# Fitting a minibinder to the helices and strands of a DUF1330 protein

A lone aspartate stood out at this site, the only acid on a surface of arginines, histidines and exposed leucines. The target was a DUF1330 domain-containing protein from Alphaproteobacteria, and the binder was a helical minibinder of 79 residues.

Target sequence: MIVRYGIYEGSVAAENQAQFDRNMGDEVVPMLARMPGVLEVRLLRGIGVGALAPRYHQMIELSFADDAGLLMAMNSAERRDIGRVQAPSLDLFSGHTPHANFSVTRRLRGANVK

Starting design: MLTREELVREVEEVLEELERLLKEALASGRLTQEEVDAIKINGGSYLTVVDFYKEHRKGKTNEEMKRDYFEFLVERVRQ

The two are predicted to dock like this:
Amino acid sequence: MIVRYGIYEGSVAAENQAQFDRNMGDEVVPMLARMPGVLEVRLLRGIGVGALAPRYHQMIELSFADDAGLLMAMNSAERRDIGRVQAPSLDLFSGHTPHANFSVTRRLRGANVK
Amino acid sequence: MLTREELVREVEEVLEELERLLKEALASGRLTQEEVDAIKINGGSYLTVVDFYKEHRKGKTNEEMKRDYFEFLVERVRQ
Repeated sequence: MIVRYGIYEGSVAAENQAQFDRNMGDEVVPMLARMPGVLEVRLLRGIGVGALAPRYHQMIELSFADDAGLLMAMNSAERRDIGRVQAPSLDLFSGHTPHANFSVTRRLRGANVK
Repeated sequence: MLTREELVREVEEVLEELERLLKEALASGRLTQEEVDAIKINGGSYLTVVDFYKEHRKGKTNEEMKRDYFEFLVERVRQ
């Protein structure tokens, strides 16, 4: 299993937060979910306030069964076309937007999960 | 200073050119399939091009950015 993170390392001005969130939730995330090979999309908000405000404002997590699934998404028309959907949110974002990719090497359920 | 529409268009052109240059580099033996795949995964997104633009677009043409981005990724994949 592969997980890929689109990382929003930075901030969104308070007056723009609602617009940023609407575009992410209504436009960006649904288009990412349509990419071939994607099993699940999670939209993640950093937790913290004030001096503890998170370095990572947001992450978008994509899950894939394997490398072939990841490459299928990376070669897709959705991947090529998503810039038009992402641009309104990127206009409101100050910071860096790197990607990180991971192979899941171990999964355990929590000891107290039924 | 680029408008939103101009930036989107330029970035899409950079990504289109990246795809073309990767095919050429694979065919010529400059890059292996593993290197091409790594470049697509780590640099073939709208977000990564925009991030590159923040540091590198000033004083360049779109044609220079297409070449510069490709060479930047090739250098990084070989590190």

All structures and binding outcomes here were computational estimates, and none was measured. Each variant was made from the working design, meaning the best so far, and compared with it. Swaps always refer to the binder.

## The second and third helices

The first variant combined K40->E, S45->L and D51->R. Binder K40 had hydrogen-bonded to target N75 and made a backbone hydrogen bond to R79. S45, in a loop, had grazed target R4, R79 and H99, while D51 had rested against target H96 and hydrogen-bonded to it. The combination was predicted to be very harmful. No reliable bound arrangement emerged, so the effects of two charge reversals and a bulkier loop residue could not be separated.

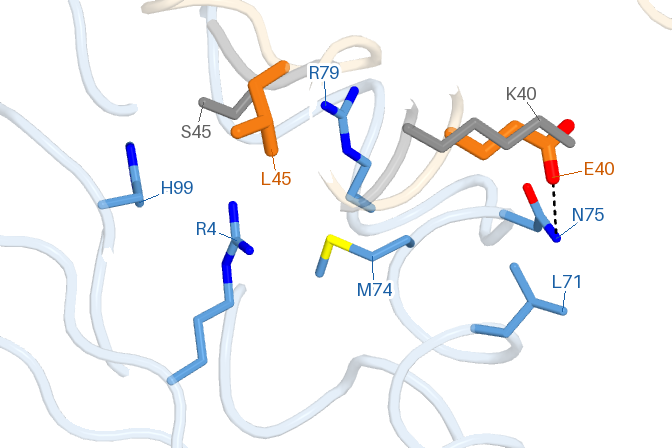
S45->L and K40->E are shown near target R4, N75, R79 and H99, with old side chains gray, new ones orange and target residues blue. Dashes in these pictures mark polar contacts in a single prediction; the discussion ignores those that don't recur across predictions.

Next came I41->A, S45->E and L47->Y. Binder I41 had covered target L70 and L71, and S45 had made only its glancing contacts. L47 had nestled among target Y8, Q86, L90, T97 and H99. By the score this variant was far inferior, and its placement was uncertain. Shrinking one hydrophobic contact while enlarging another may have spoiled the fit, though the new charge could also have contributed.

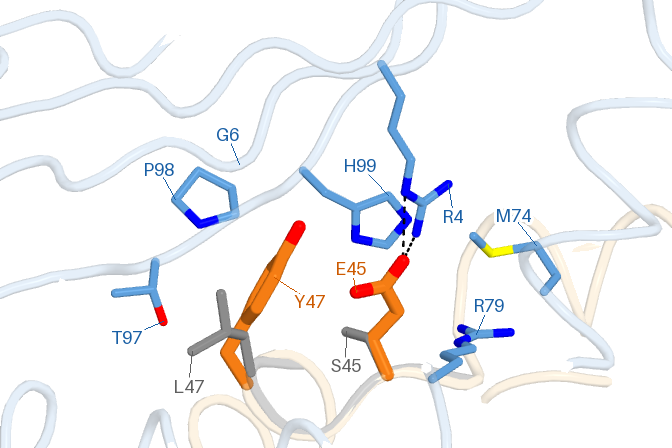
L47->Y and S45->E are shown with target R4, R79, T97 and H99.

Another variant carried E12->D, V50->Q and D51->E. Binder E12 had formed a salt bridge with target R84, V50 had touched target L90, and D51 had engaged target H96. These swaps were predicted to be harmful. The model gave no dependable contacts, but both acids kept their charge, so altered reach or the added polarity at position 50 seemed plausible causes.

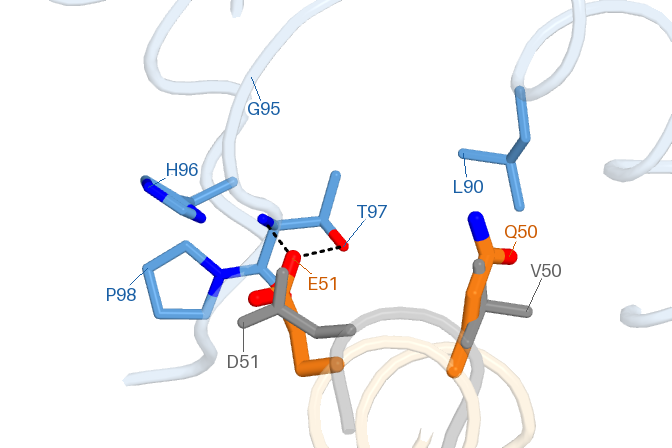
D51->E and V50->Q appear beside target L90, H96 and T97.

## The first helix and the third

V8->A shortened a binder side chain that had leaned on target R84. The variant was inferior by the score and could not be placed on the target with confidence. Valine's two extra methyl groups may have mattered because an arginine offers a nonpolar stem to pack against as well as a charged tip.

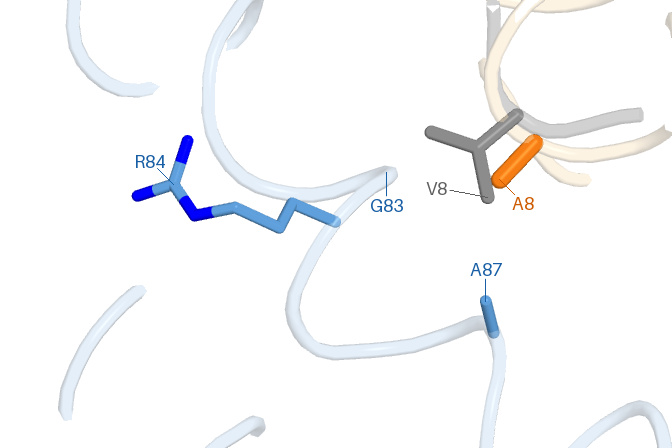
V8->A is shown opposite target G83, R84 and A87.

E19->D was paired with L47->N. Binder E19 had only brushed target R80, whereas L47 had filled the patch around target L90 and T97. The pair was predicted to be harmless but no improvement, and the starting design stayed. D19 formed a salt bridge with target R80, and N47 hydrogen-bonded to target Q86 and T97 while touching H99. Polar contacts may have made up for the lost leucine packing.

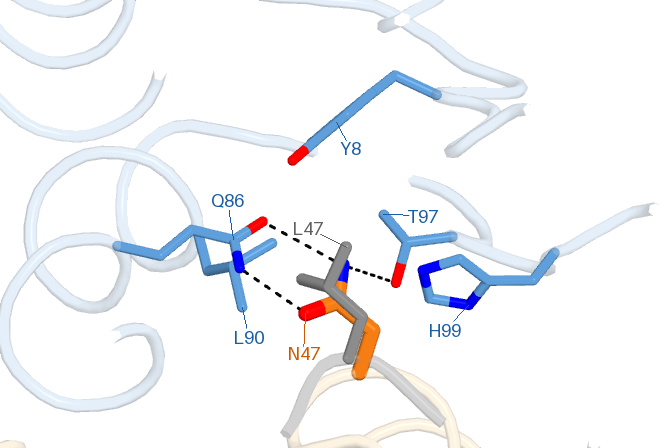
L47->N is shown among target Y8, Q86, L90, T97 and H99.

Binder K54 had donated a hydrogen bond to the backbone of target G95 before K54->F put an aromatic ring in its place. This swap was predicted to be harmful, and it left the binding geometry unresolved. A phenylalanine side chain cannot donate that bond, so the binder probably lost a tether to the target loop.

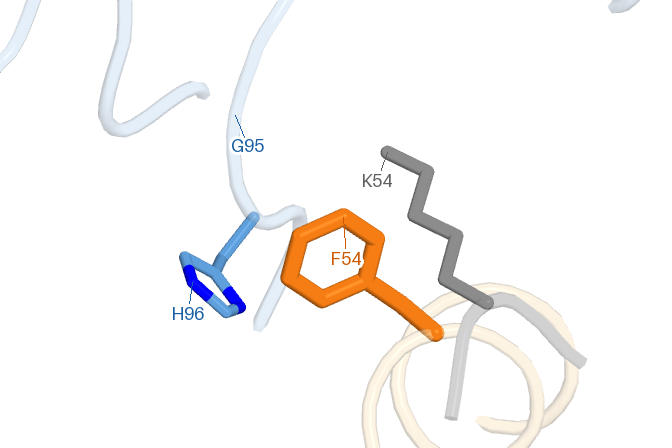
K54->F appears next to target G95 and H96.

L47->I moved the branch point of the side chain lying against target Y8, Q86, L90, T97 and H99. It was superior by the score and became the working design. Isoleucine kept the contacts with target L90, T97 and H99, including the backbone hydrogen bond to T97, but gave up Y8 and Q86. The contacts alone did not explain the gain.

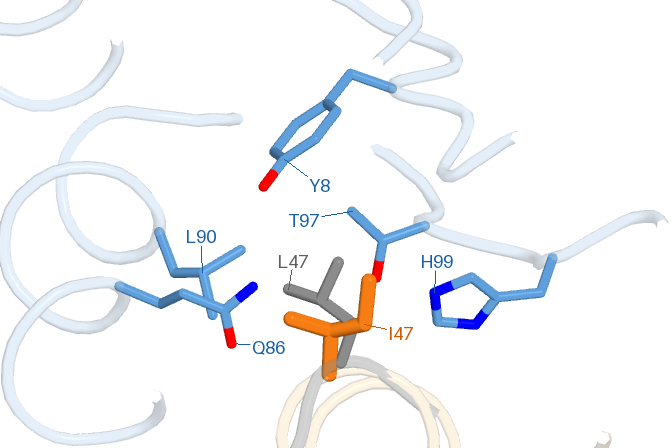
L47->I is shown with target Y8, Q86, L90, T97 and H99.

## Along the target's helices

L7->R and K40->M were tried together. Binder L7 had lacked a consistent partner, and K40 had hydrogen-bonded to target N75 and R79. The pair was predicted to be very helpful, and both swaps were carried forward.

R7 formed a salt bridge with target D91, the lone aspartate, while binder R4 stopped packing against D91 but kept its own bridge. M40 only skimmed target M74, N75 and R79, and binder E19 gained salt bridges to target R79 and R80. The added charge pairs were a likely cause, though removing a lysine near target R79 could also have eased repulsion. Neither swap was tested alone.

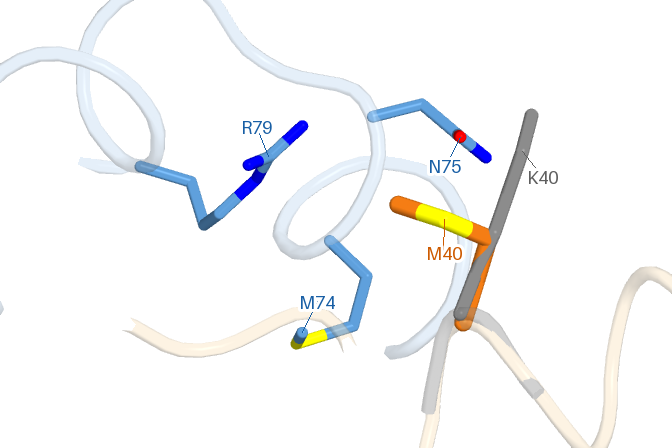
K40->M is shown beside target M74, N75 and R79.

The following variant combined R4->H, Y46->W and I47->L. Binder R4 had lain across target A87 and P88 and bridged to D91. Y46 had covered target G83 and L90, and I47 had touched target L90, T97 and H99. The result was far inferior by the score.

H4 kept the packing but made a hydrogen bond to target D91 in place of the salt bridge. W46 had the same partners as tyrosine, and L47 spread onto target G6, Y8 and Q86. Binder S45 switched its hydrogen bond from target R4 to H99. Leucine had already trailed isoleucine, so the reversion probably contributed, even though it touched more of the target.

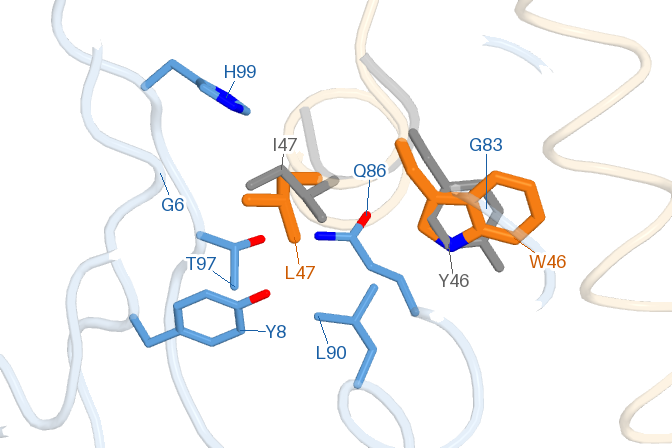
I47->L and Y46->W appear with target Y8, G83, Q86, L90, T97 and H99.

D37->N took the charge off a binder residue resting on target L71. It was predicted to be harmless, with no gain, and was not kept. N37 held the same contact, and binder Y46 picked up target A87. The charge apparently mattered little, which made sense opposite a leucine.

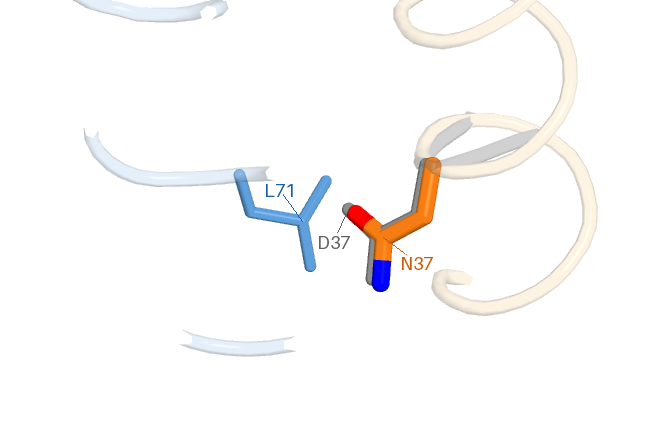
D37->N is shown against target L71.

## The third helix at the edge of the sheet

I47->N, T48->D and R76->K came as a set. Binder I47 had sat against target L90, T97 and H99, T48 had touched H99, and R76 had made no lasting contact. The set was predicted to be helpful, and all three entered the working design.

N47 lay against target Q86, L90 and T97, with hydrogen bonds to T97 that included its backbone, and D48 hydrogen-bonded to target H99. Target R79 gained hydrogen bonds with binder M40 and S45 while losing its links to E19 and G44, and S45 let go of target R4. Polar side chains plausibly suited this edge, where backbone groups and a histidine were available, but no single swap could be credited.

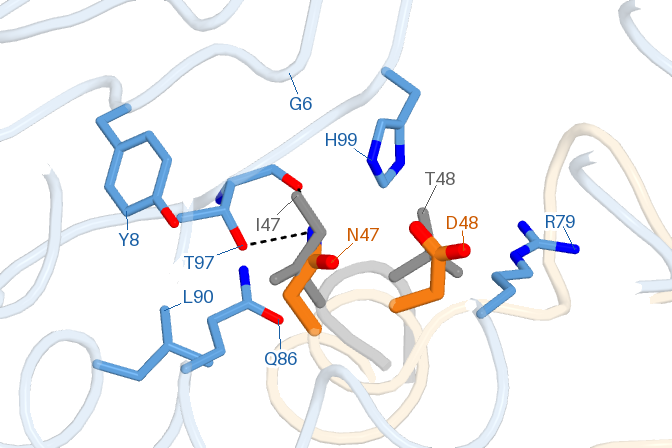
I47->N and T48->D are shown with target R79, Q86, L90, T97 and H99.

E19->K and Y46->G altered the binder's salt bridge to target R80 and the ring lying over target G83, A87 and L90. By the score, the variant was far inferior. K19 scarcely reached R80 and G46 had no stable contact, although binder E5 gained a bridge to target R84. Like charges facing each other, lost packing and glycine's tendency to loosen a helix could each have played a part.

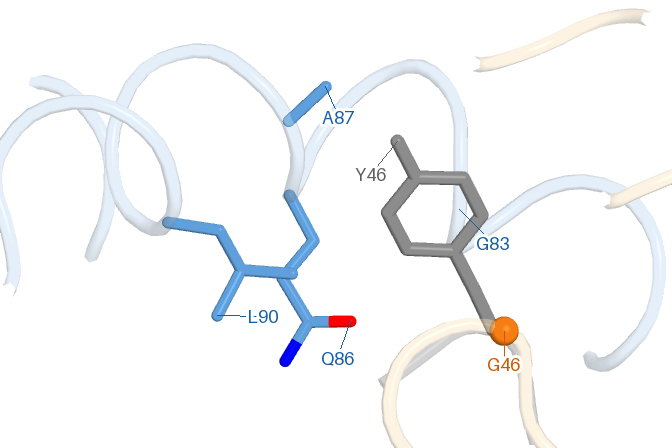
Y46->G appears opposite target G83, Q86, A87 and L90.

D48->N neutralized the binder aspartate that had hydrogen-bonded to target H99. The variant was about level by the score, so aspartate stayed. N48 kept the bond, while neighboring N47 traded its bond to the backbone of target T97 for one to Q86. A hydrogen-bonding group seemed sufficient at position 48, charged or not.

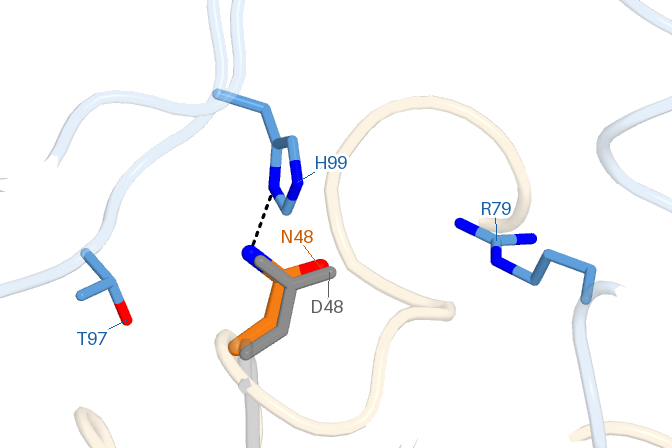
D48->N is shown near target R79, T97 and H99.

## The exposed leucines and the charged rim

D37->G removed the binder side chain that had rested on target L71. This was predicted to be harmful. Glycine made only faint contact with the leucine. Since asparagine had been tolerated here, the position probably needed some side-chain bulk, either for packing or to keep the second helix steady.

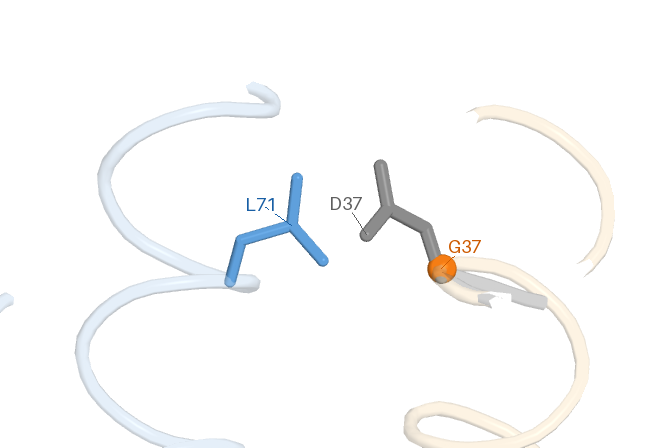
D37->G is shown beside target L71.

Y46->H put a smaller ring where the binder's tyrosine had spanned target G83, A87 and L90. The swap was predicted to be harmless, though it brought no advantage and was not adopted. H46 touched only target G83, but binder V50 settled onto target L90 and binder E5 bridged to target R84. Those contacts may have offset the smaller footprint.

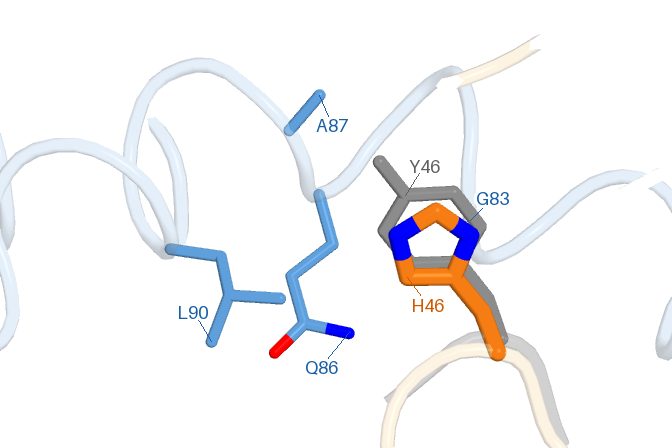
Y46->H appears with target G83, Q86, A87 and L90.

V8->T, I41->T and D51->N changed three binder helices at once. V8 had leaned on target R84, and I41 had covered target L70, L71 and M74. D51 had touched target H96 and bonded to the backbone of T97. Together they were inferior by the score.

T8 kept its contact and N51 hydrogen-bonded to target T97, while binder N47 lost some of its hold there. T41 retained target M74 and a backbone hydrogen bond to target R4 but lost both leucines. A smaller, more polar residue on that greasy patch was a reasonable suspect, although it was not tested separately.

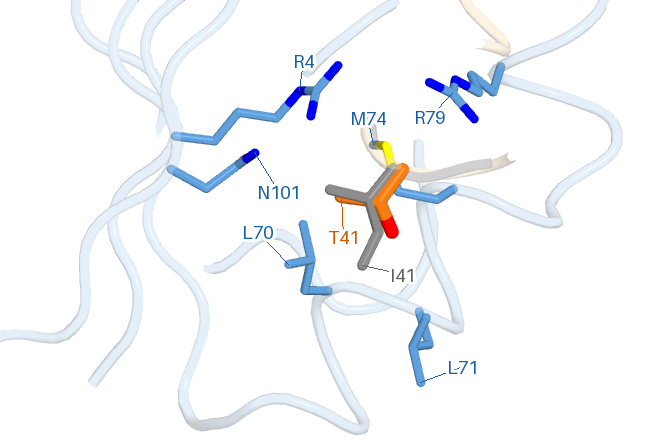
I41->T is shown among target R4, L70, L71 and M74.

R4->A was combined with E19->D. Binder R4 had lain on target A87 and P88 and paired with D91, and E19 had both packed and paired with target R80. The combination was predicted to be harmless without being helpful, leaving the working design unchanged. A4 had no steady partner, D19 kept the salt bridge, and binder L15 and G44 gained contacts with R80. Those gains, along with binder R7 being available to target D91, may have covered for the missing arginine.

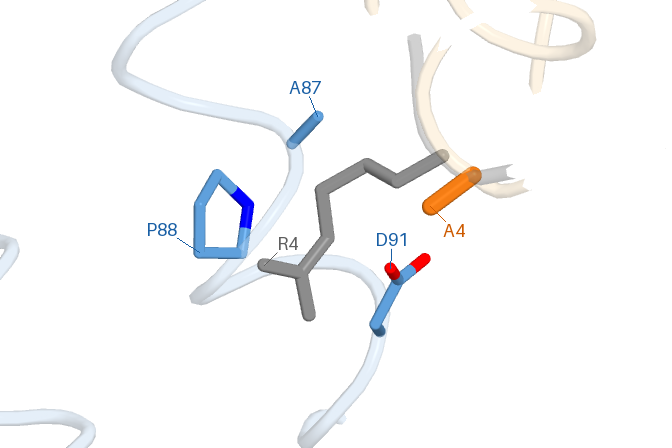
R4->A is shown opposite target A87, P88 and D91.

## The interface as a whole

The best design overall carried L7->R, K40->M, L47->N (by way of isoleucine), T48->D and R76->K. It was far superior to the start by the score, and its interface was predicted with confidence.

Final design: MLTREERVREVEEVLEELERLLKEALASGRLTQEEVDAIMINGGSYNDVVDFYKEHRKGKTNEEMKRDYFEFLVEKVRQ

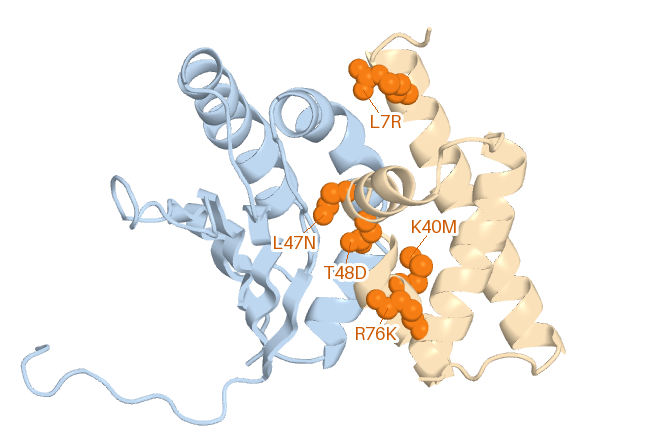
The final complex is shown with the target pale blue, the binder pale orange and the side chains that differ from the start as orange spheres.

The predictions favored a first helix with charges complementary to the target's: arginine at binder position 7 facing D91, glutamate at 12 facing R84, and an acid at 19 facing R80. They favored nonpolar packing from binder V8 on target R84 and from I41 on target L70, L71 and M74, with aspartate or asparagine at 37 beside it. Methionine at 40 was favored only in company with R7.

On the third helix, the preferred pattern was tyrosine or histidine at 46 over target G83, compact hydrogen-bonding residues at 47 and 48 against target T97 and H99, aspartate at 51 by target H96, and lysine at 54 reaching the backbone of target G95. Single swaps argued against alanine at 8, glycine at 37 and phenylalanine at 54. Combined swaps argued more tentatively against shrinking I41, removing the ring at 46, replacing D51, or setting a positive charge opposite target R80.